# A helical minibinder against an archaeal SUI1 homolog

The starting design is a 71-residue minibinder that lays two helices against the N-terminal loop and adjoining helix of its target, an archaeal homolog of protein translation factor SUI1. None of these binders was made or assayed; structures and outcomes alike are computed.

Target sequence: MFDVKLPGEFLEIEKELEKAEEKIKVRIEKRKWGRVVTIIEGIQSDPKKVASYLKSRLGCGGSVKEGYILLQGDHRKRIKKLLADCGYREEQIEVF

Starting design: SEEEELFKEIREIRKEMAIVMKKMRAVVKKIRNKSTSSRGFKSLIRILKRLVKGYRRLFRRLVRTVRRLQQ

Binder Tyr55 and Phe59 cover the target's N-terminal region, while binder Met21, Met24, Leu48 and Val52 meet a hydrophobic stripe of target Phe10, Ile13 and Leu17. Basic binder residues pair with the flanking target Glu9, Glu14, Glu16 and Glu21, and the binder's loop reaches target Arg89.

Each design adds substitutions to the current lead, initially the starting design.

## 1. p.Arg32Gln + p.Phe41Arg + p.Tyr55Arg

Binder Arg32 pairs with target Glu16, Phe41 rests on target Arg89, and Tyr55 covers target Leu6, Pro7 and Phe10. The predicted effect on binding is strongly unfavorable. No reliable bound arrangement emerges. Placing charge against a nonpolar patch, and arginine beside arginine, could both contribute.

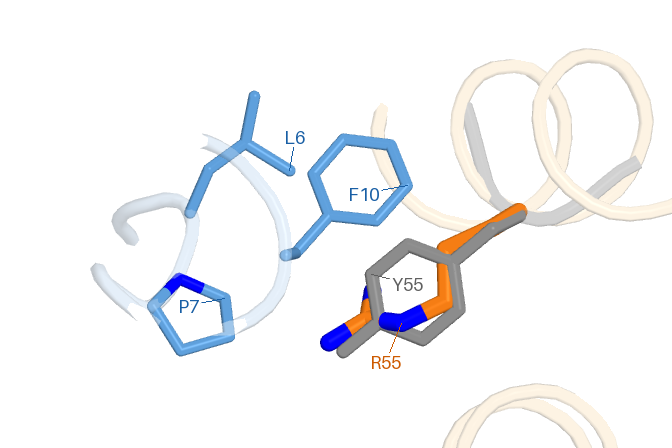
p.Tyr55Arg beside target Leu6, Pro7 and Phe10, with the old side chain gray, the new one orange and target residues blue. The close-ups each come from a single predicted structure, whose polar contacts are dashed; only those that persist from model to model count as bonds in the text.

## 2. p.Phe59Met + p.Leu69Ile

Binder Phe59 lies against target Val4, Lys5 and Leu6; Leu69 grazes target Met1. These substitutions are expected to leave affinity about the same. Ile69 makes no lasting contact, but Met59 keeps all three partners, suggesting that a large nonpolar side chain suffices.

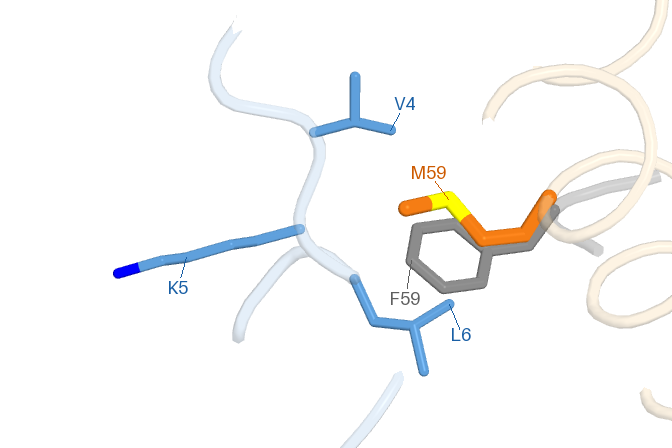
p.Phe59Met beside target Val4, Lys5 and Leu6.

## 3. p.Met21Val + p.Phe41Gln + p.Lys49Asn

Binder Met21 touches target Glu9 and Phe10, Phe41 meets target Arg89, and Lys49 crosses target Leu17 to pair with Glu21. This variant is predicted to be the weaker binder. Gln41 retains its partner, but Val21 only brushes target Glu9, and Asn49 trades the salt bridge for a hydrogen bond. Reduced hydrophobic cover is a plausible cause.

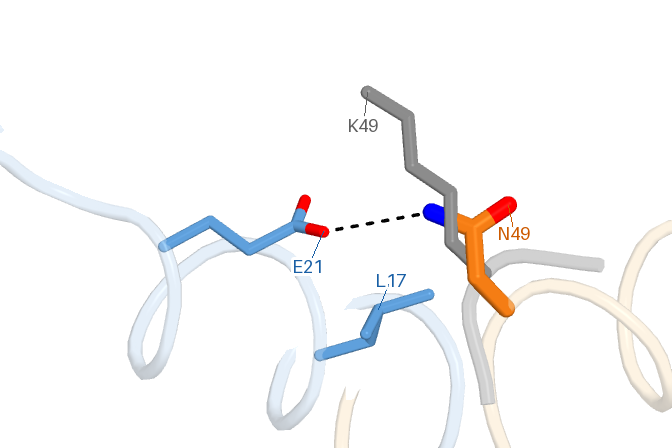
p.Lys49Asn beside target Leu17 and Glu21.

## 4. p.Met24Ser + p.Arg32Lys + p.Lys34Pro

Binder Met24 contacts target Phe10 and Ile13, Arg32 pairs with target Glu16, and Lys34 skims target Arg89. For modelled binding, the combination is beneficial, and it becomes the current lead. Ser24 keeps target Ile13 and Lys32 keeps the bridge, while binder Asn33 gains a backbone hydrogen bond to target Arg89. A smaller side chain and stiffer loop may improve the fit, though neither is tested alone.

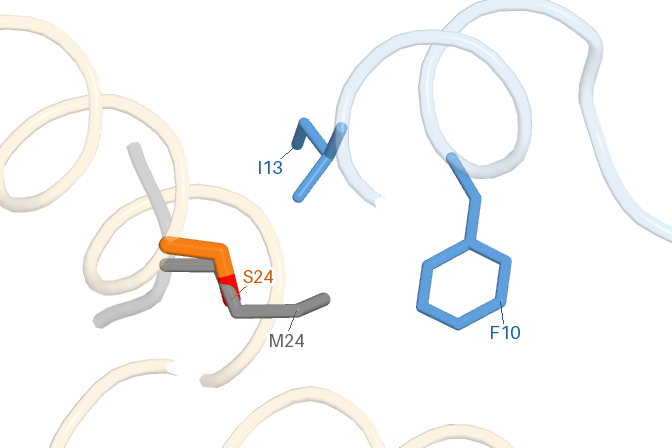
p.Met24Ser beside target Phe10 and Ile13.

## 5. p.Ser24Asn + p.Phe59Gly + p.Val63Leu

Binder Ser24 meets target Ile13, Phe59 spans target Val4 to Leu6, and Val63 grazes target Val4. The computed effect on binding is unfavorable. Asn24 keeps its partner and Leu63 settles against target Val4, but Gly59 scarcely reaches target Leu6. Glycine probably leaves a gap and may loosen the helix.

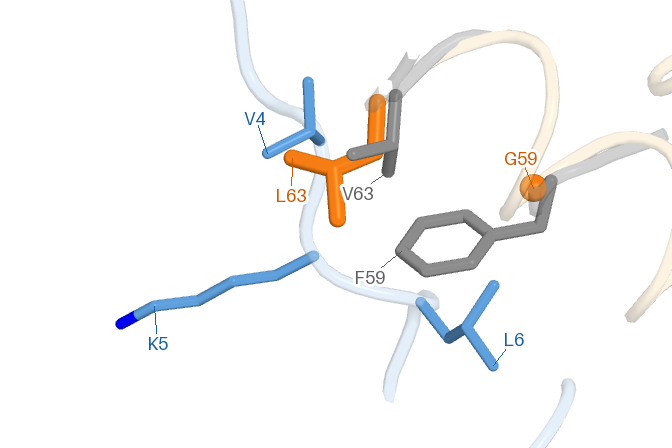
p.Phe59Gly + p.Val63Leu beside target Val4, Lys5 and Leu6.

## 6. p.Glu3Arg + p.Phe7Leu + p.Lys29Arg

In the current lead, none of these first-helix residues consistently touches the target. The substitutions are expected to leave affinity intact. The replacements also stay clear of the interface, which likely explains the tolerance.

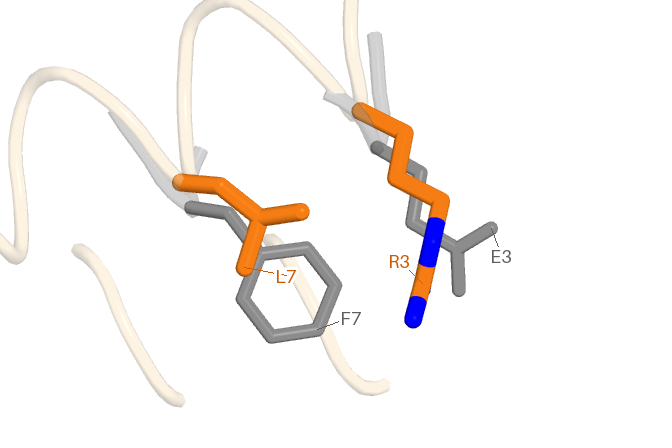
p.Phe7Leu + p.Glu3Arg, with no target residue close enough to draw.

## 7. p.Lys32Arg + p.Lys49Gln + p.Val66Leu

Binder Lys32 and Lys49 pair with target Glu16 and Glu21, respectively; Val66 touches target Val4. The variant is predicted to bind about as well as the current lead. Arg32 keeps its bridge, Gln49 hydrogen-bonds to target Glu21, and Leu66 adds target Phe2. The charge at binder position 49 seems dispensable, unless other gains offset its loss.

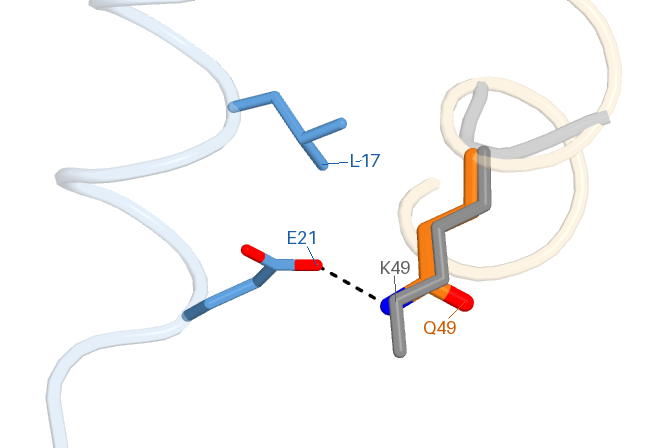
p.Lys49Gln beside target Leu17 and Glu21.

## 8. p.Lys32Met + p.Leu48Met + p.Tyr55Arg

Binder Lys32 bridges to target Glu16, Leu48 meets target Leu17, and Tyr55 covers target Leu6, Pro7 and Phe10. For predicted binding, the combination is very harmful, and the binder cannot be placed with confidence. As in design 1, arginine at binder position 55 accompanies a lost charge at 32, so either or both may be responsible.

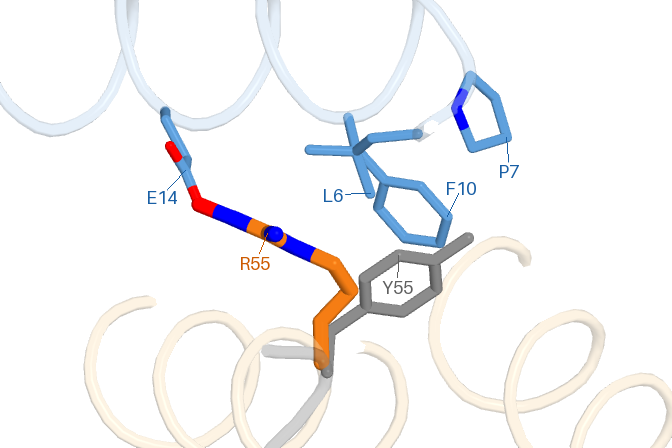
p.Tyr55Arg beside target Leu6, Pro7, Phe10 and Glu14.

## 9. p.Tyr55Leu + p.Phe59Val

Together, these binder rings cover target Val4 through Pro7, plus Phe10. The modelled effect on binding is unfavorable. Leu55 retains only target Phe10, and Val59 only target Leu6. Hydrophobic character alone seems insufficient: covering this stretch takes reach as well.

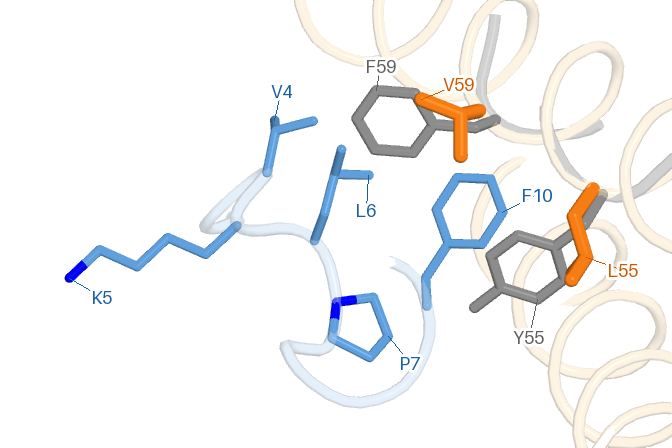
p.Tyr55Leu + p.Phe59Val beside target Val4 through Pro7 and Phe10.

## 10. p.Gly40Pro + p.Ile45Val

Gly40, in the binder's loop, has no lasting partner; Ile45 contacts target Leu17, Ala20 and Glu21. The pair is expected to raise affinity, and this design becomes the current lead. Pro40 stays off the target and Val45 merely brushes it. Nearby contacts rearrange: binder Ile31 replaces Asn33 and Thr36 in backbone hydrogen bonding to target Arg89, which binder Pro34 now leans on. The loop may sit better, though the two contributions cannot be separated.

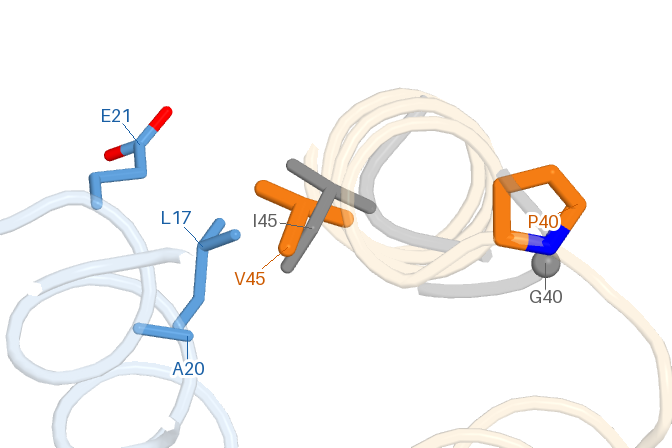
p.Gly40Pro + p.Ile45Val with target Leu17, Ala20 and Glu21.

## 11. p.Lys49Tyr + p.Tyr55Phe + p.Gln70Glu

Binder Lys49 contacts target Leu17 and Glu21, Tyr55 covers target Leu6, Pro7 and Phe10, and Gln70 skims target Met1 and Phe2. Predicted binding is essentially neither stronger nor weaker. Tyr49 loses the salt bridge, while Glu70 hydrogen-bonds to the backbone of target Met1. Phe55 keeps every partner, suggesting that the ring matters more than the hydroxyl.

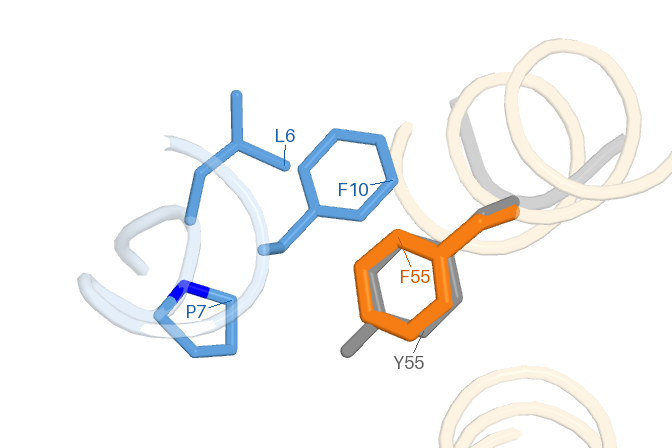
p.Tyr55Phe beside target Leu6, Pro7 and Phe10.

## 12. p.Ser24Trp + p.Val28Met

Both original binder residues touch target Ile13, and Val28 also meets target Glu16. For computed binding, the pair is very harmful. Met28 keeps its partners and Trp24 adds target Glu9 and Phe10, but binder Met21 loses those same two, and Lys32 loses its bridge. The added bulk probably displaces neighboring contacts.

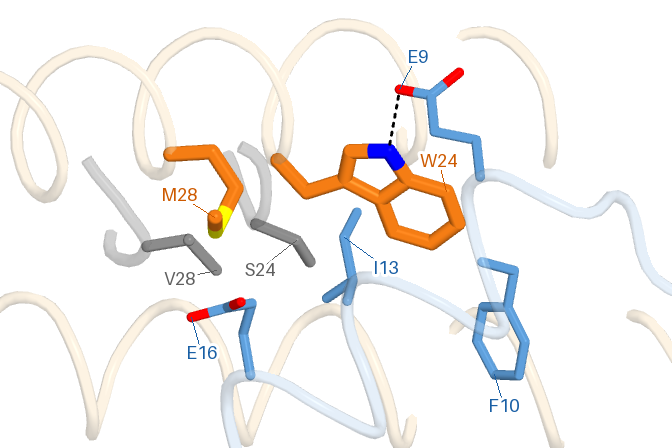
p.Ser24Trp + p.Val28Met beside target Glu9, Phe10, Ile13 and Glu16.

## 13. p.Ile31Thr + p.Lys49Phe

Binder Ile31 makes a backbone hydrogen bond to target Arg89; Lys49 contacts target Leu17 and Glu21. The predicted effect on binding is strongly unfavorable. Thr31 disengages, and Phe49 keeps only target Leu17. Since tyrosine was tolerated at position 49, suspicion falls on Thr31, though it is not isolated.

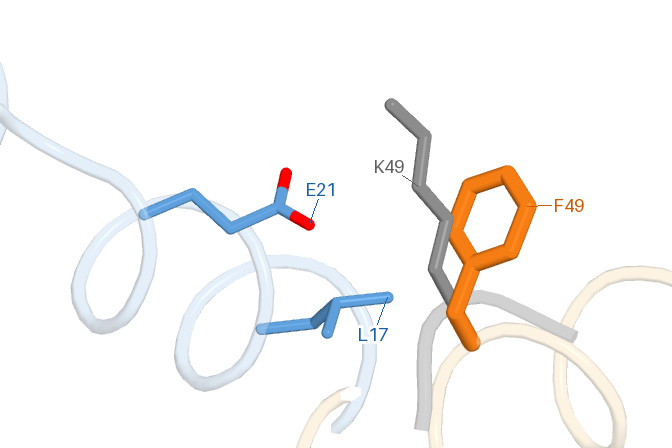
p.Lys49Phe beside target Leu17 and Glu21.

## 14. p.Lys49Arg + p.Gly54Glu

Binder Lys49 lies along target Leu17 and pairs with Glu21, whereas Gly54 has no regular target partner. The substitutions are expected to leave affinity roughly unchanged. Arg49 preserves both interactions, presumably because it is also long and positive, and Glu54 remains outside the interface.

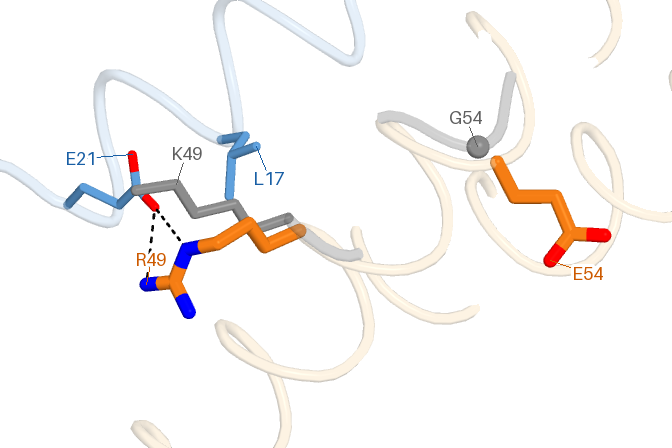
p.Lys49Arg + p.Gly54Glu with target Leu17 and Glu21.

## 15. p.Val28His + p.Ile31Tyr + p.Phe59Glu

Binder Val28 meets target Ile13 and Glu16, Ile31 bonds to target Arg89, and Phe59 spans target Val4 to Leu6. This variant is predicted to be a much weaker binder. His28 and Tyr31 both hydrogen-bond to target Glu16, but the bond to target Arg89 disappears and Glu59 retains only target Leu6. The new polar contacts apparently cannot repay these losses.

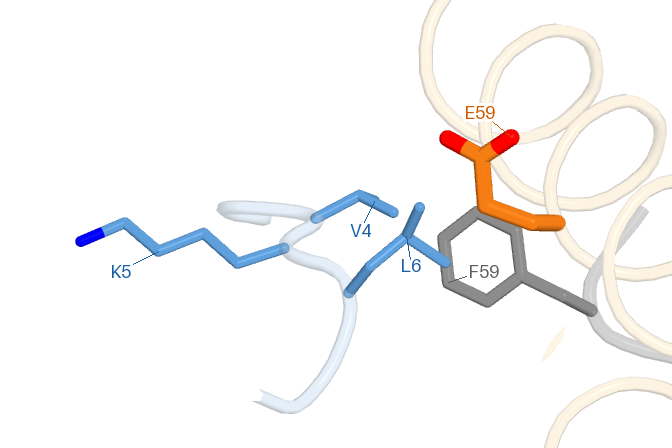
p.Phe59Glu beside target Val4, Lys5 and Leu6.

## 16. p.Lys30Asn + p.Val52Tyr + p.Arg56Lys

Binder Lys30 grazes target Arg89, Val52 sits among target Phe10, Glu14 and Leu17, and Arg56 pairs with target Glu14. For modelled binding, the combination is harmful. Asn30 gains a backbone hydrogen bond to target Arg89 and Tyr52 bonds to target Glu14, but Lys56 forms no salt bridge. That loss, or crowding by tyrosine, may explain the result.

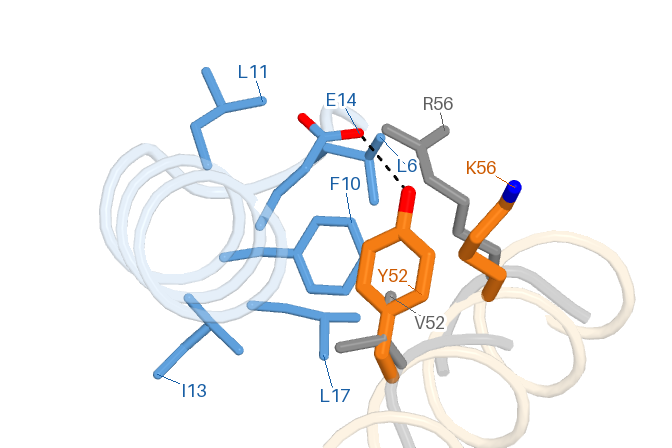
p.Val52Tyr + p.Arg56Lys among target residues including Phe10, Glu14 and Leu17.

## The best design and what the target wants

Design 10 is the best overall and is predicted to bind better than the start. It carries p.Met24Ser + p.Arg32Lys + p.Lys34Pro + p.Gly40Pro + p.Ile45Val.

Final sequence: SEEEELFKEIREIRKEMAIVMKKSRAVVKKIKNPSTSSRPFKSLVRILKRLVKGYRRLFRRLVRTVRRLQQ

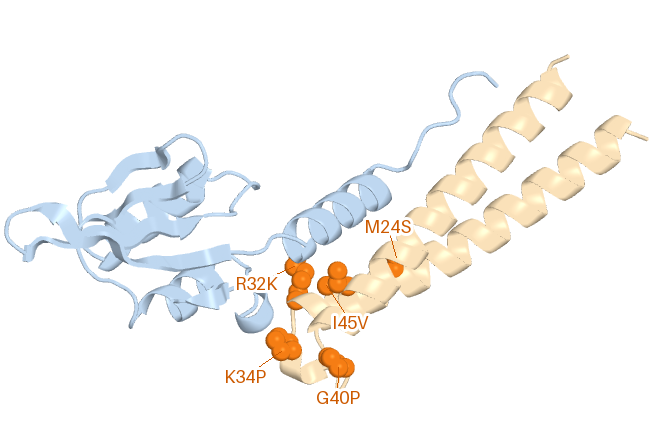
The final complex, with the target pale blue, the binder pale orange and side chains that differ from the start as orange spheres.

The predictions favor broad nonpolar cover from target Val4 to Phe10: an aromatic ring at binder position 55, phenylalanine or methionine at 59, and methionine retained at 21. Along the target helix, they favor compact side chains at binder positions 24, 28, 45 and 52, bordered by basic residues at 25, 32 and 56 facing target Glu9, Glu16 and Glu14. Binder position 49 is more permissive. Near target Arg89, they favor binder Ile31 and loop prolines at 34 and 40.

The predictions argue against charged or small side chains at binder positions 55 and 59, bulky ones at 24, 28 and 52, and new hydrogen bonds gained at the cost of existing packing or salt bridges. Because every design combined substitutions, each of these preferences remains an inference.